Q: The target is a peptidase inhibitor I78 family protein from Alphaproteobacteria: MALANGGGTGMREPQPPIDGPDTCGAAAFVELVGQPAAALEGLSFDGPVRVIGPRQAVTMDFLPQRINFLVDDAGVITRIRCG

The starting binder is a nanobody, numbered sequentially along its chain: QVQLQESGGGLVQAGGSLRLSCAASGGALLIIYVAWFRQAPGKAREFAAGISRITGTTDYEDSVKGRFTISRDNAKNTMYLQMNSLKPEDTAVYYCAAANELTKEKFKDASFYQYWGKGTQVTVSS

The two are predicted to dock like this:
Amino acid sequence: MALANGGGTGMREPQPPIDGPDTCGAAAFVELVGQPAAALEGLSFDGPVRVIGPRQAVTMDFLPQRINFLVDDAGVITRIRCG
Amino acid sequence: QVQLQESGGGLVQAGGSLRLSCAASGGALLIIYVAWFRQAPGKAREFAAGISRITGTTDYEDSVKGRFTISRDNAKNTMYLQMNSLKPEDTAVYYCAAANELTKEKFKDASFYQYWGKGTQVTVSS
């Protein structure tokens, strides 16, 4: 895909910082997207928290108030999802 | 895969002390709550103490409060359990367990934890 000045969008993969409805207060943590998971150390959370690797299986339950920090293979936070 | 290695178990006289260590490898950044469970002969595995890797909050079973202290060294990916004033009733295999989730209510349930060490024997003689 060319990135010429008249080309418009170049992204094939939209990645909003919060994936889906924010039922868990995820907006407070959007600045952590792009940072390593170690950035979570020292923070406080009112509800359940989960860190999920790119191929990690998780429990099948759904908790709207749970904050899920999705990380890539390097351990960098790529998205936040409630559930 | 996350791997957990316990050390520090052994035989000790009642009233004595031991310090257990649990070192994590193979994806330790995914671990956010770590706990010690113990299993005495003929009994179910039960929660003893746990600590959040990210908040530092600690949780203790009532029978060990004031005698056991859990701590962490995140730089070494290691959790410690200092066990003082040991009693014969503390005799058990002690297991390190880890979860990629932090919760206020489920941490006492063994099914909450995805990763388990092989256990280390603690024997307290009278």
């Amino acid at each position: 895909m060319a990135l010429a000045n008249g080309g418009g969008t170049g992204m094939r993969e939209p990645q909003p910082p919060i994936d889906g409805p924010d039922t868990c207060g995820a907006a407070a943590f959007v600045e952590l997207v792009g940072q390593p998971a170690a950035a979570l150390e020292g923070l406080s959370f009112d509800g359940p928290v989960r860190v999920i690797g790119p191929r990690q299986a998780v429990t099948m339950d759904f908790l709207p108030q749970r904050i899920n920090f999705l990380v890539d293979d390097a351990g960098v936070i790529t998205r936040i999802r409630c559930g | 895969q996350v791997q957990l290695q316990e050390s520090g178990g052994g035989l000790v006289q009642a009233g004595g002390s031991l310090r257990l260590s649990c070192a994590a490898s193979g994806g330790a950044l995914l671990i956010i709550y770590v706990a010690w469970f113990r299993q005495a002969p003929g009994k179910a595995r039960e929660f003893a103490a746990g600590i959040s890797r990210i908040t530092g909050t600690t949780d203790y079973e009532d029978s060990v409060k004031g005698r056991f202290t859990i701590s962490r060294d995140n730089a070494k990916n290691t959790m410690y359990l200092q066990m003082n004033s040991l009693k014969p009733e503390d005799t058990a295999v002690y297991y390190c367990a880890a979860a990629n989730e932090l919760t206020k209510e489920k941490f006492k349930d063994a099914s909450f934890y995805q990763y388990w060490g092989k256990g280390t024997q603690v024997t307290v003689s009278s």

A: Every structure and change in binding here is a computed prediction, unconfirmed by measurement.

Q: The first candidate makes two CDR3 substitutions, Asn100Glu and Tyr115His. Asn100 hydrogen-bonds to the backbone of target Val51, and Tyr115 to target Gln56. Is the pair expected to enhance or reduce affinity?

A: It is expected to reduce it greatly, so the start remains the reference. No reliable pose emerges. Disrupted hydrogen bonds are a plausible cause, though either substitution could be responsible.

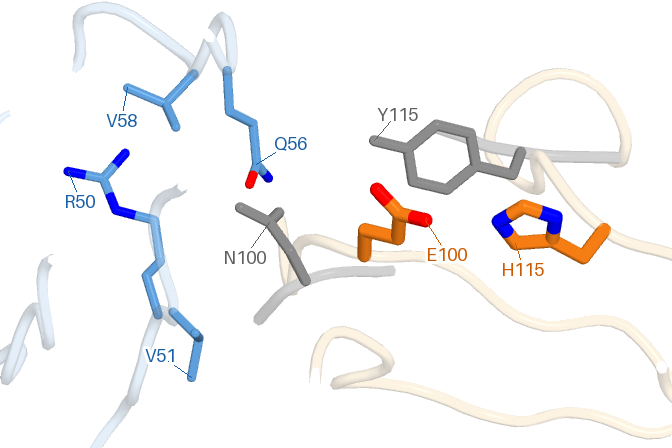
Asn100Glu and Tyr115His near target Val51 and Gln56, with old side chains gray, new ones orange and target residues blue. Each close-up shows one of several predicted models, with close polar atoms joined by dashes; the description keeps to bonds found in a majority of the models.

Q: In CDR1, Leu29 only grazes target Val51. Does Leu29Phe push affinity up or down?

A: Far up, by prediction, and this becomes the reference. Phe29 rests against target Val71, Ala74 and Gly75, although binder Ile32 loses target Val49. The broad ring probably covers a patch that leucine leaves exposed.

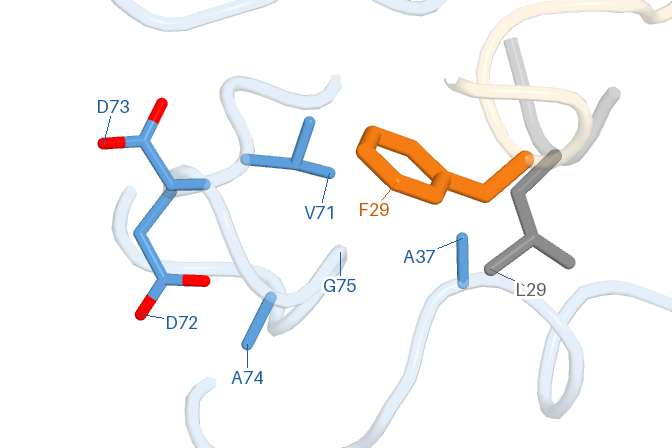
Leu29Phe beside target Val71, Ala74 and Gly75.

Q: Phe29Leu takes that ring away, while Glu101Leu replaces a CDR3 residue that lies against target Arg50 and forms a salt bridge with Arg66. Does the binder hold on any differently?

A: Yes, its predicted hold is far weaker, and its placement is uncertain. The reversion presumably gives up the earlier gain. Leucine cannot form a salt bridge either, but that cost isn't separable here.

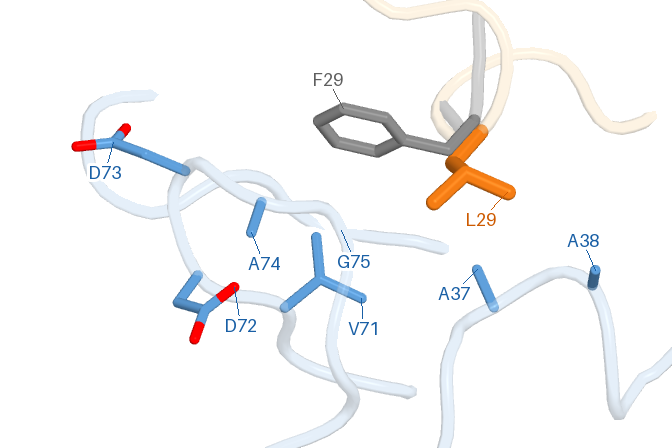
Phe29Leu, laid onto the reference pose, near target Val71, Ala74 and Gly75.

Q: Ile32 in CDR1 contacts target Val51, and Asn100 bonds to that residue's backbone. Does Ile32Leu with Asn100Glu damage the interface?

A: Yes, modelled binding suffers badly. Leu32 reaches target Val49, Arg50 and Val51. Glu100 keeps the main-chain bond to Val51, but its side chain bonds to Gln56 instead. Binder Tyr115 loses Gln56, Phe29 loses Ala74, and Glu101 stops packing against Arg50. Both candidates with Glu100 fare poorly, which casts suspicion on it without isolating it.

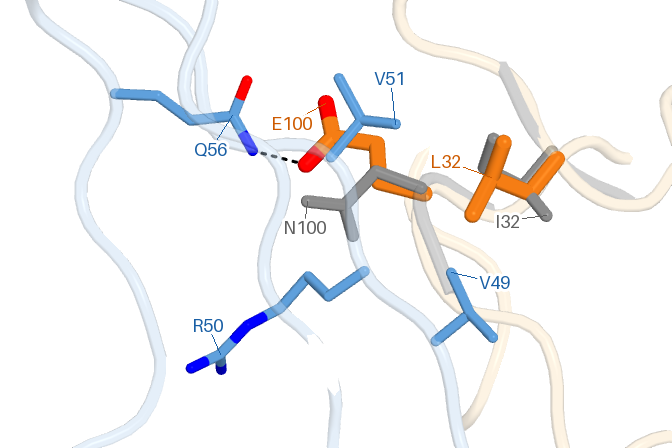
Ile32Leu and Asn100Glu with target Val49, Arg50, Val51 and Gln56.

Q: Leu30 in CDR1 brushes target Val51, Ile52, Gly53, Gln56 and Val71. Does Leu30Asp weaken binding?

A: Yes, sharply in the prediction, with no dependable pose. These surroundings are mostly nonpolar, so a carboxylate would probably shed water without finding a compensating partner.

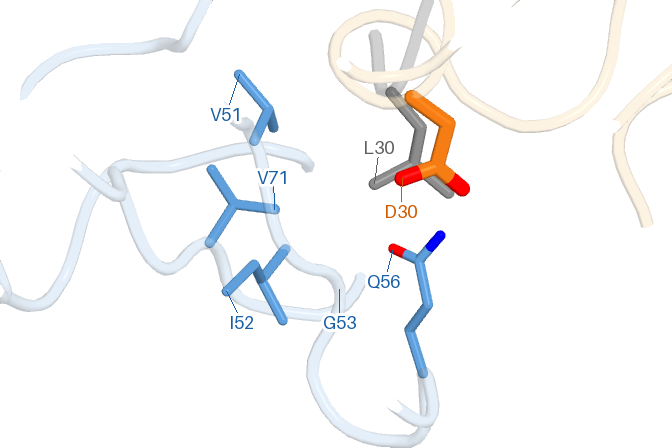
Leu30Asp, laid onto the reference pose, among target Val51, Ile52, Gly53, Gln56 and Val71.

Q: Back to Phe29, on target Val71, Ala74 and Gly75. What consequence does Phe29His have?

A: Predicted binding becomes weaker. His29 retains only Gly75, though binder Ile32 regains target Val49. A smaller, more polar ring seems to cover this patch less well.

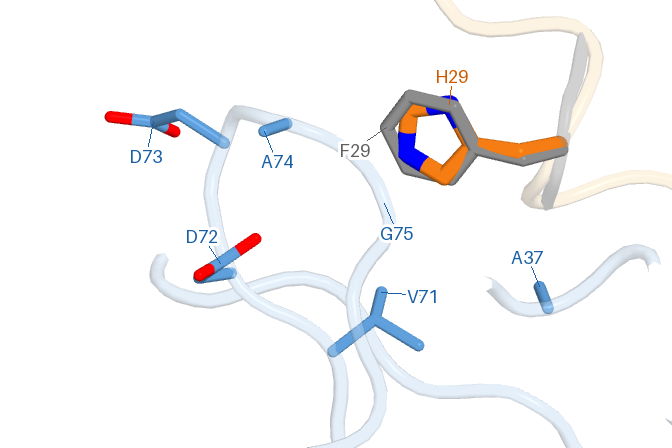
Phe29His near target Val71, Ala74 and Gly75.

Q: Next is Leu30Glu with Leu102Ile. Leu30 lightly touches the surface around target Val51, and Leu102 in CDR3 pairs its backbone with target Val49. Enhancing or reducing?

A: Expected to be strongly reducing. Glu30 lies against target Val51 and Gln56, while Ile102 keeps the backbone bond and adds packing on Val49. Binder Ile32 and Asn100 gain contacts, and Phe29 loses Ala74. Given the aspartate result, the charge at position 30 is the likelier culprit.

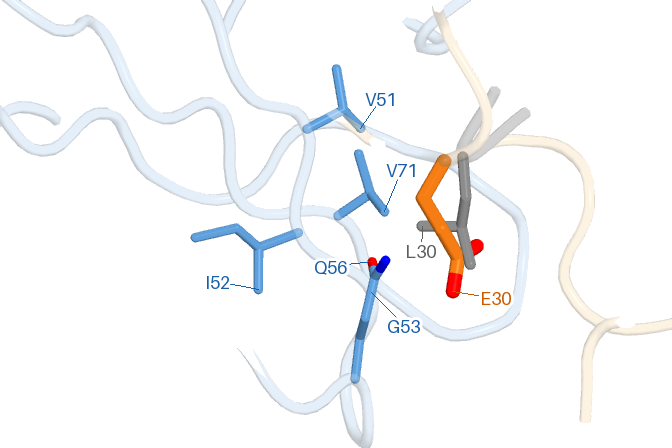
Leu30Glu among target Val51, Gly53, Gln56 and Val71.

Q: What is your view of Ile32Leu alone, where isoleucine contacts target Val51? Up or down?

A: Predicted affinity goes up, making this the reference. Leu32 spans target Val49, Arg50 and Val51, so branching farther from the backbone apparently suits this strand. That also points to Asn100Glu as the problem in their earlier pairing.

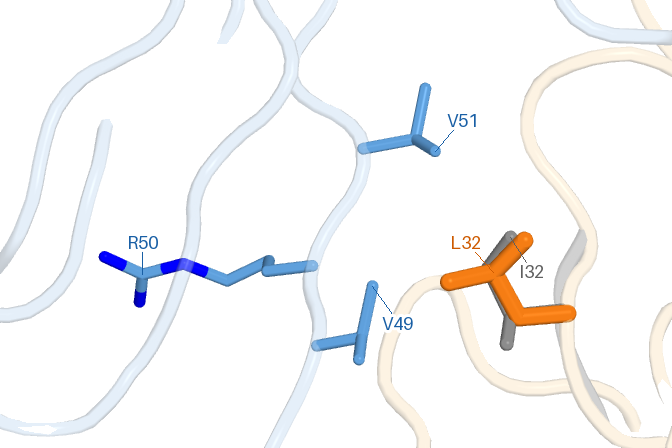
Ile32Leu against target Val49, Arg50 and Val51.

Q: Phe29 covers target Val71, Ala74 and Gly75, and Leu30 skims the surface next door. With Phe29Arg and Leu30Tyr, does the hold change?

A: Yes, it is expected to loosen greatly, and no trustworthy pose is found. Charge on the nonpolar patch or extra bulk beside it could each be to blame.

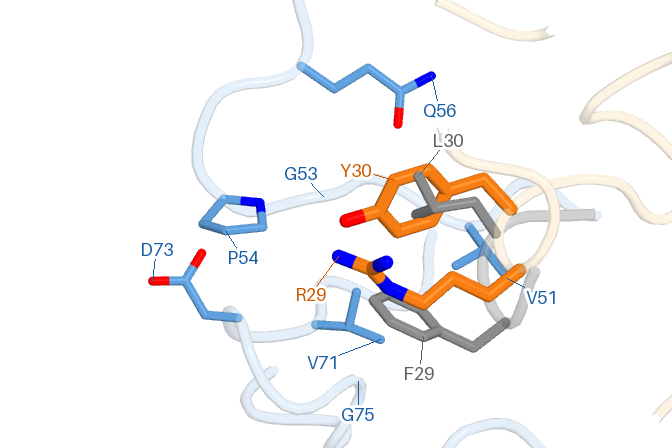
Phe29Arg and Leu30Tyr near target Val51, Gly53, Val71 and Gly75.

Q: Thr55 in CDR2 barely reaches target Leu43, and Asn100 bonds to target Val51. Do Thr55Tyr and Asn100Lys harm the interface?

A: Yes, predicted binding suffers severely, with no convincing placement. Lysine may fail to reproduce asparagine's short bond to the backbone, and it brings positive charge near target Arg50. The tyrosine's share is unknown.

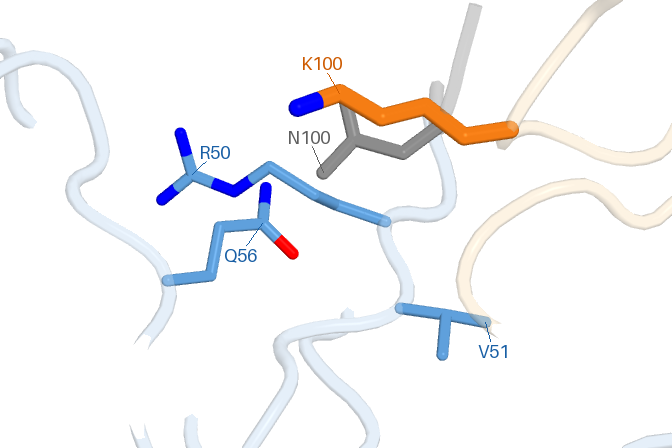
Asn100Lys near target Arg50, Val51 and Gln56.

Q: Glu101 leans on target Arg50 and pairs with Arg66. Does Glu101Asp weaken binding?

A: Yes, according to the prediction. Asp101 keeps both interactions, so the contacts don't explain the drop. Perhaps the shorter side chain makes them with poorer geometry.

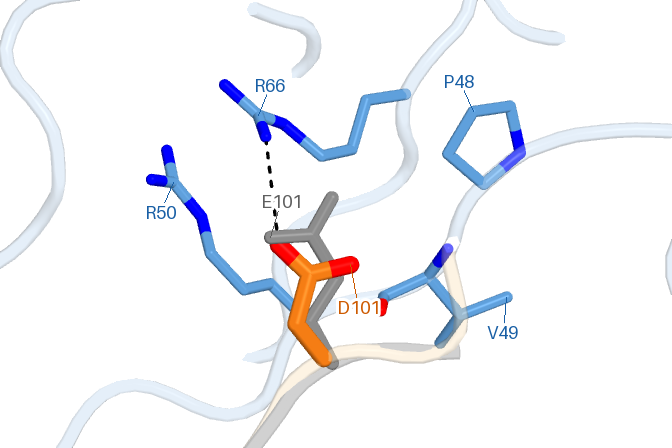
Glu101Asp with target Arg50 and Arg66.

Q: Lys104 in CDR3 makes only glancing contact with target Asp46. What follows from Lys104His?

A: Predicted binding is essentially unchanged, and the reference keeps lysine. His104 touches Asp46 just as lightly, suggesting that this position contributes little.

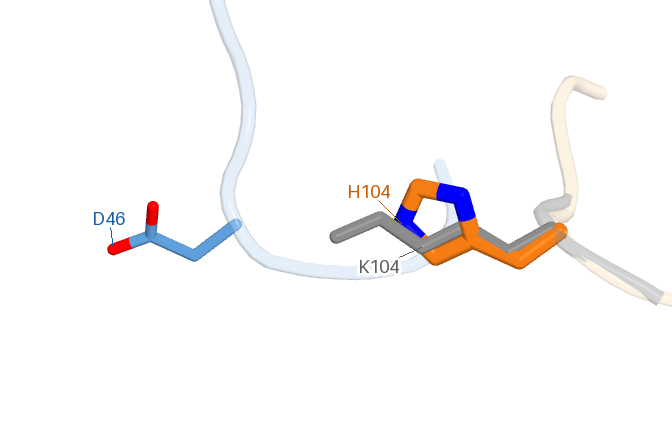
Lys104His near target Asp46.

Q: Leu30 still sits loosely among target Val51, Ile52, Gly53, Gln56 and Val71. Should Leu30Thr enhance or reduce affinity?

A: It is expected to reduce it, though less than aspartate does. Thr30 settles against Val51 alone. It avoids a charge but is probably too short and polar to stand in for leucine.

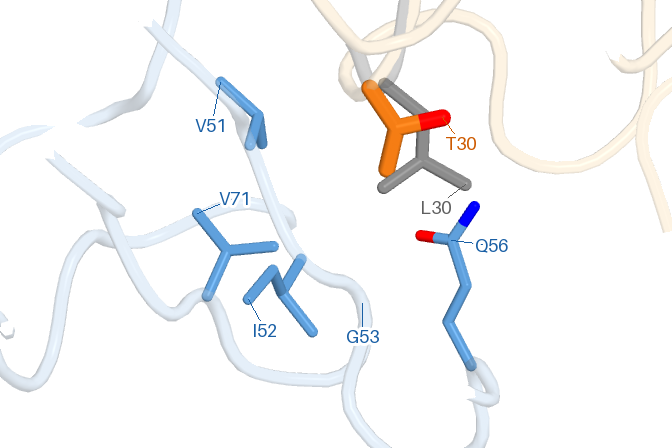
Leu30Thr near target Val51, Ile52 and Val71.

Q: Leu102 bonds through its backbone to target Val49. Does Leu102Ile by itself move affinity up or down?

A: Neither direction, the prediction suggests, so it isn't carried forward. The bond persists, as suits a main-chain interaction. This further implicates Leu30Glu in their earlier pairing.

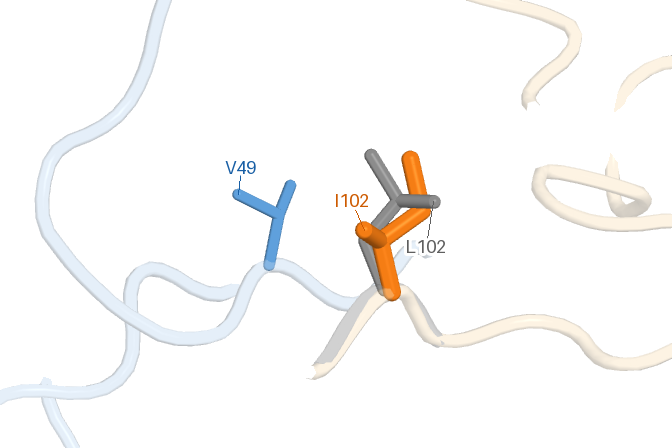
Leu102Ile beside target Val49.

Q: Now Leu30Tyr alone, in place of leucine's light contacts around target Ile52 and Gly53. Does the binder hold on differently?

A: Yes, the modelled hold is far weaker, even though Tyr30 presses on target Ile52, Gly53, Pro54 and Val71. Those contacts don't account for the loss, but the ring may be too bulky to let the loop sit well.

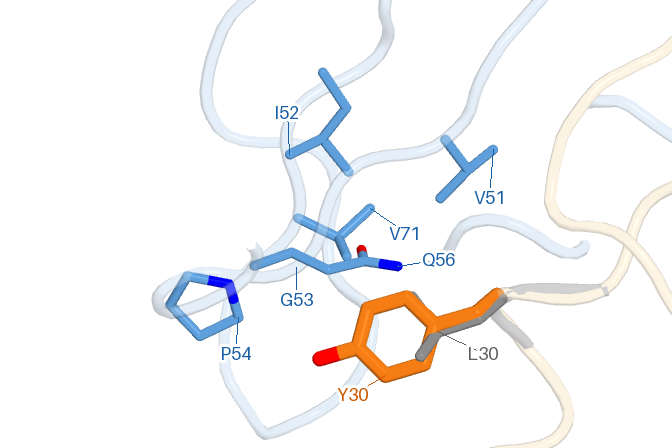
Leu30Tyr against target Ile52, Gly53, Pro54 and Val71.

Q: Thr57 in CDR2 has no consistent target contact, and Leu102 has its backbone bond to target Val49. Does Thr57Ser with Leu102Val damage the interface?

A: No, it is predicted to benefit binding and becomes the reference. Ser57 also lacks a steady contact, and Val102 keeps the bond. Binder Arg53 now packs against target Glu41, while binder Ile54 leaves Leu40 and Glu41 for Val49. The smaller side chains may let the loops resettle, but neither can be credited alone.

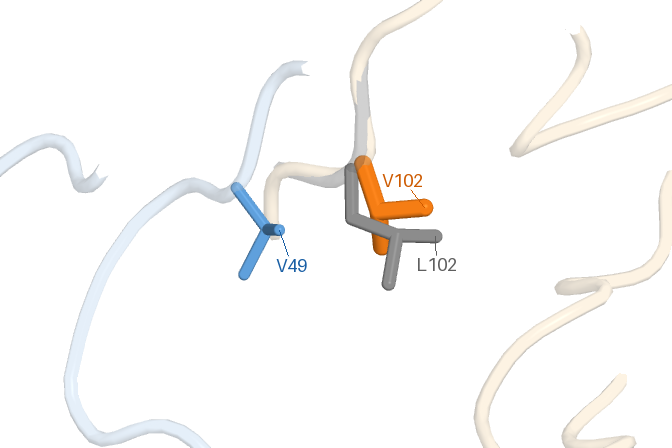
Leu102Val beside target Val49.

Q: Which design is best overall?

A: That last candidate, predicted to bind far better than the start, with a confidently modelled interface. It carries Leu29Phe, Ile32Leu, Thr57Ser and Leu102Val: QVQLQESGGGLVQAGGSLRLSCAASGGAFLILYVAWFRQAPGKAREFAAGISRITGSTDYEDSVKGRFTISRDNAKNTMYLQMNSLKPEDTAVYYCAAANEVTKEKFKDASFYQYWGKGTQVTVSS

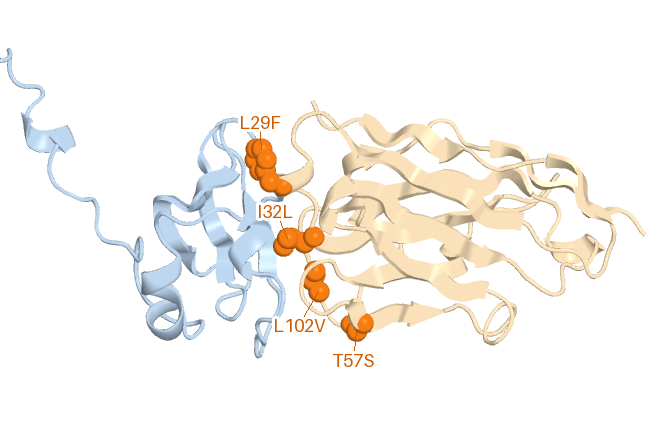
The final complex, target pale blue and binder pale orange, with side chains that differ from the start as orange spheres.

Q: What does this target want from a binder?

A: The predictions favor a binder built along the target strand from Val49 to Val51. Binder Asn100 and Val102 hydrogen-bond to its backbone, and Leu32 packs across it. Position 102 accepts leucine, isoleucine or valine.

In CDR1, they favor a large nonpolar ring at position 29, covering target Val71, Ala74 and Gly75, and a medium aliphatic side chain at 30, where leucine beats every replacement tried despite its light contacts. In CDR3, position 101 is best as glutamate, pairing with target Arg66, while 104 tolerates lysine or histidine.

Further modelled contacts, not tested individually, link binder Arg53 and Asn74 to target Glu41, binder Ile54 to target Gly42, Phe45 and Val49, and binder Tyr115 to target Gln56.

The predictions argue against acidic, small polar or bulky aromatic residues at 30, histidine or leucine at 29, and a shorter acid at 101. Long charged residues at 100 also look unfavorable, although they appear only alongside other substitutions.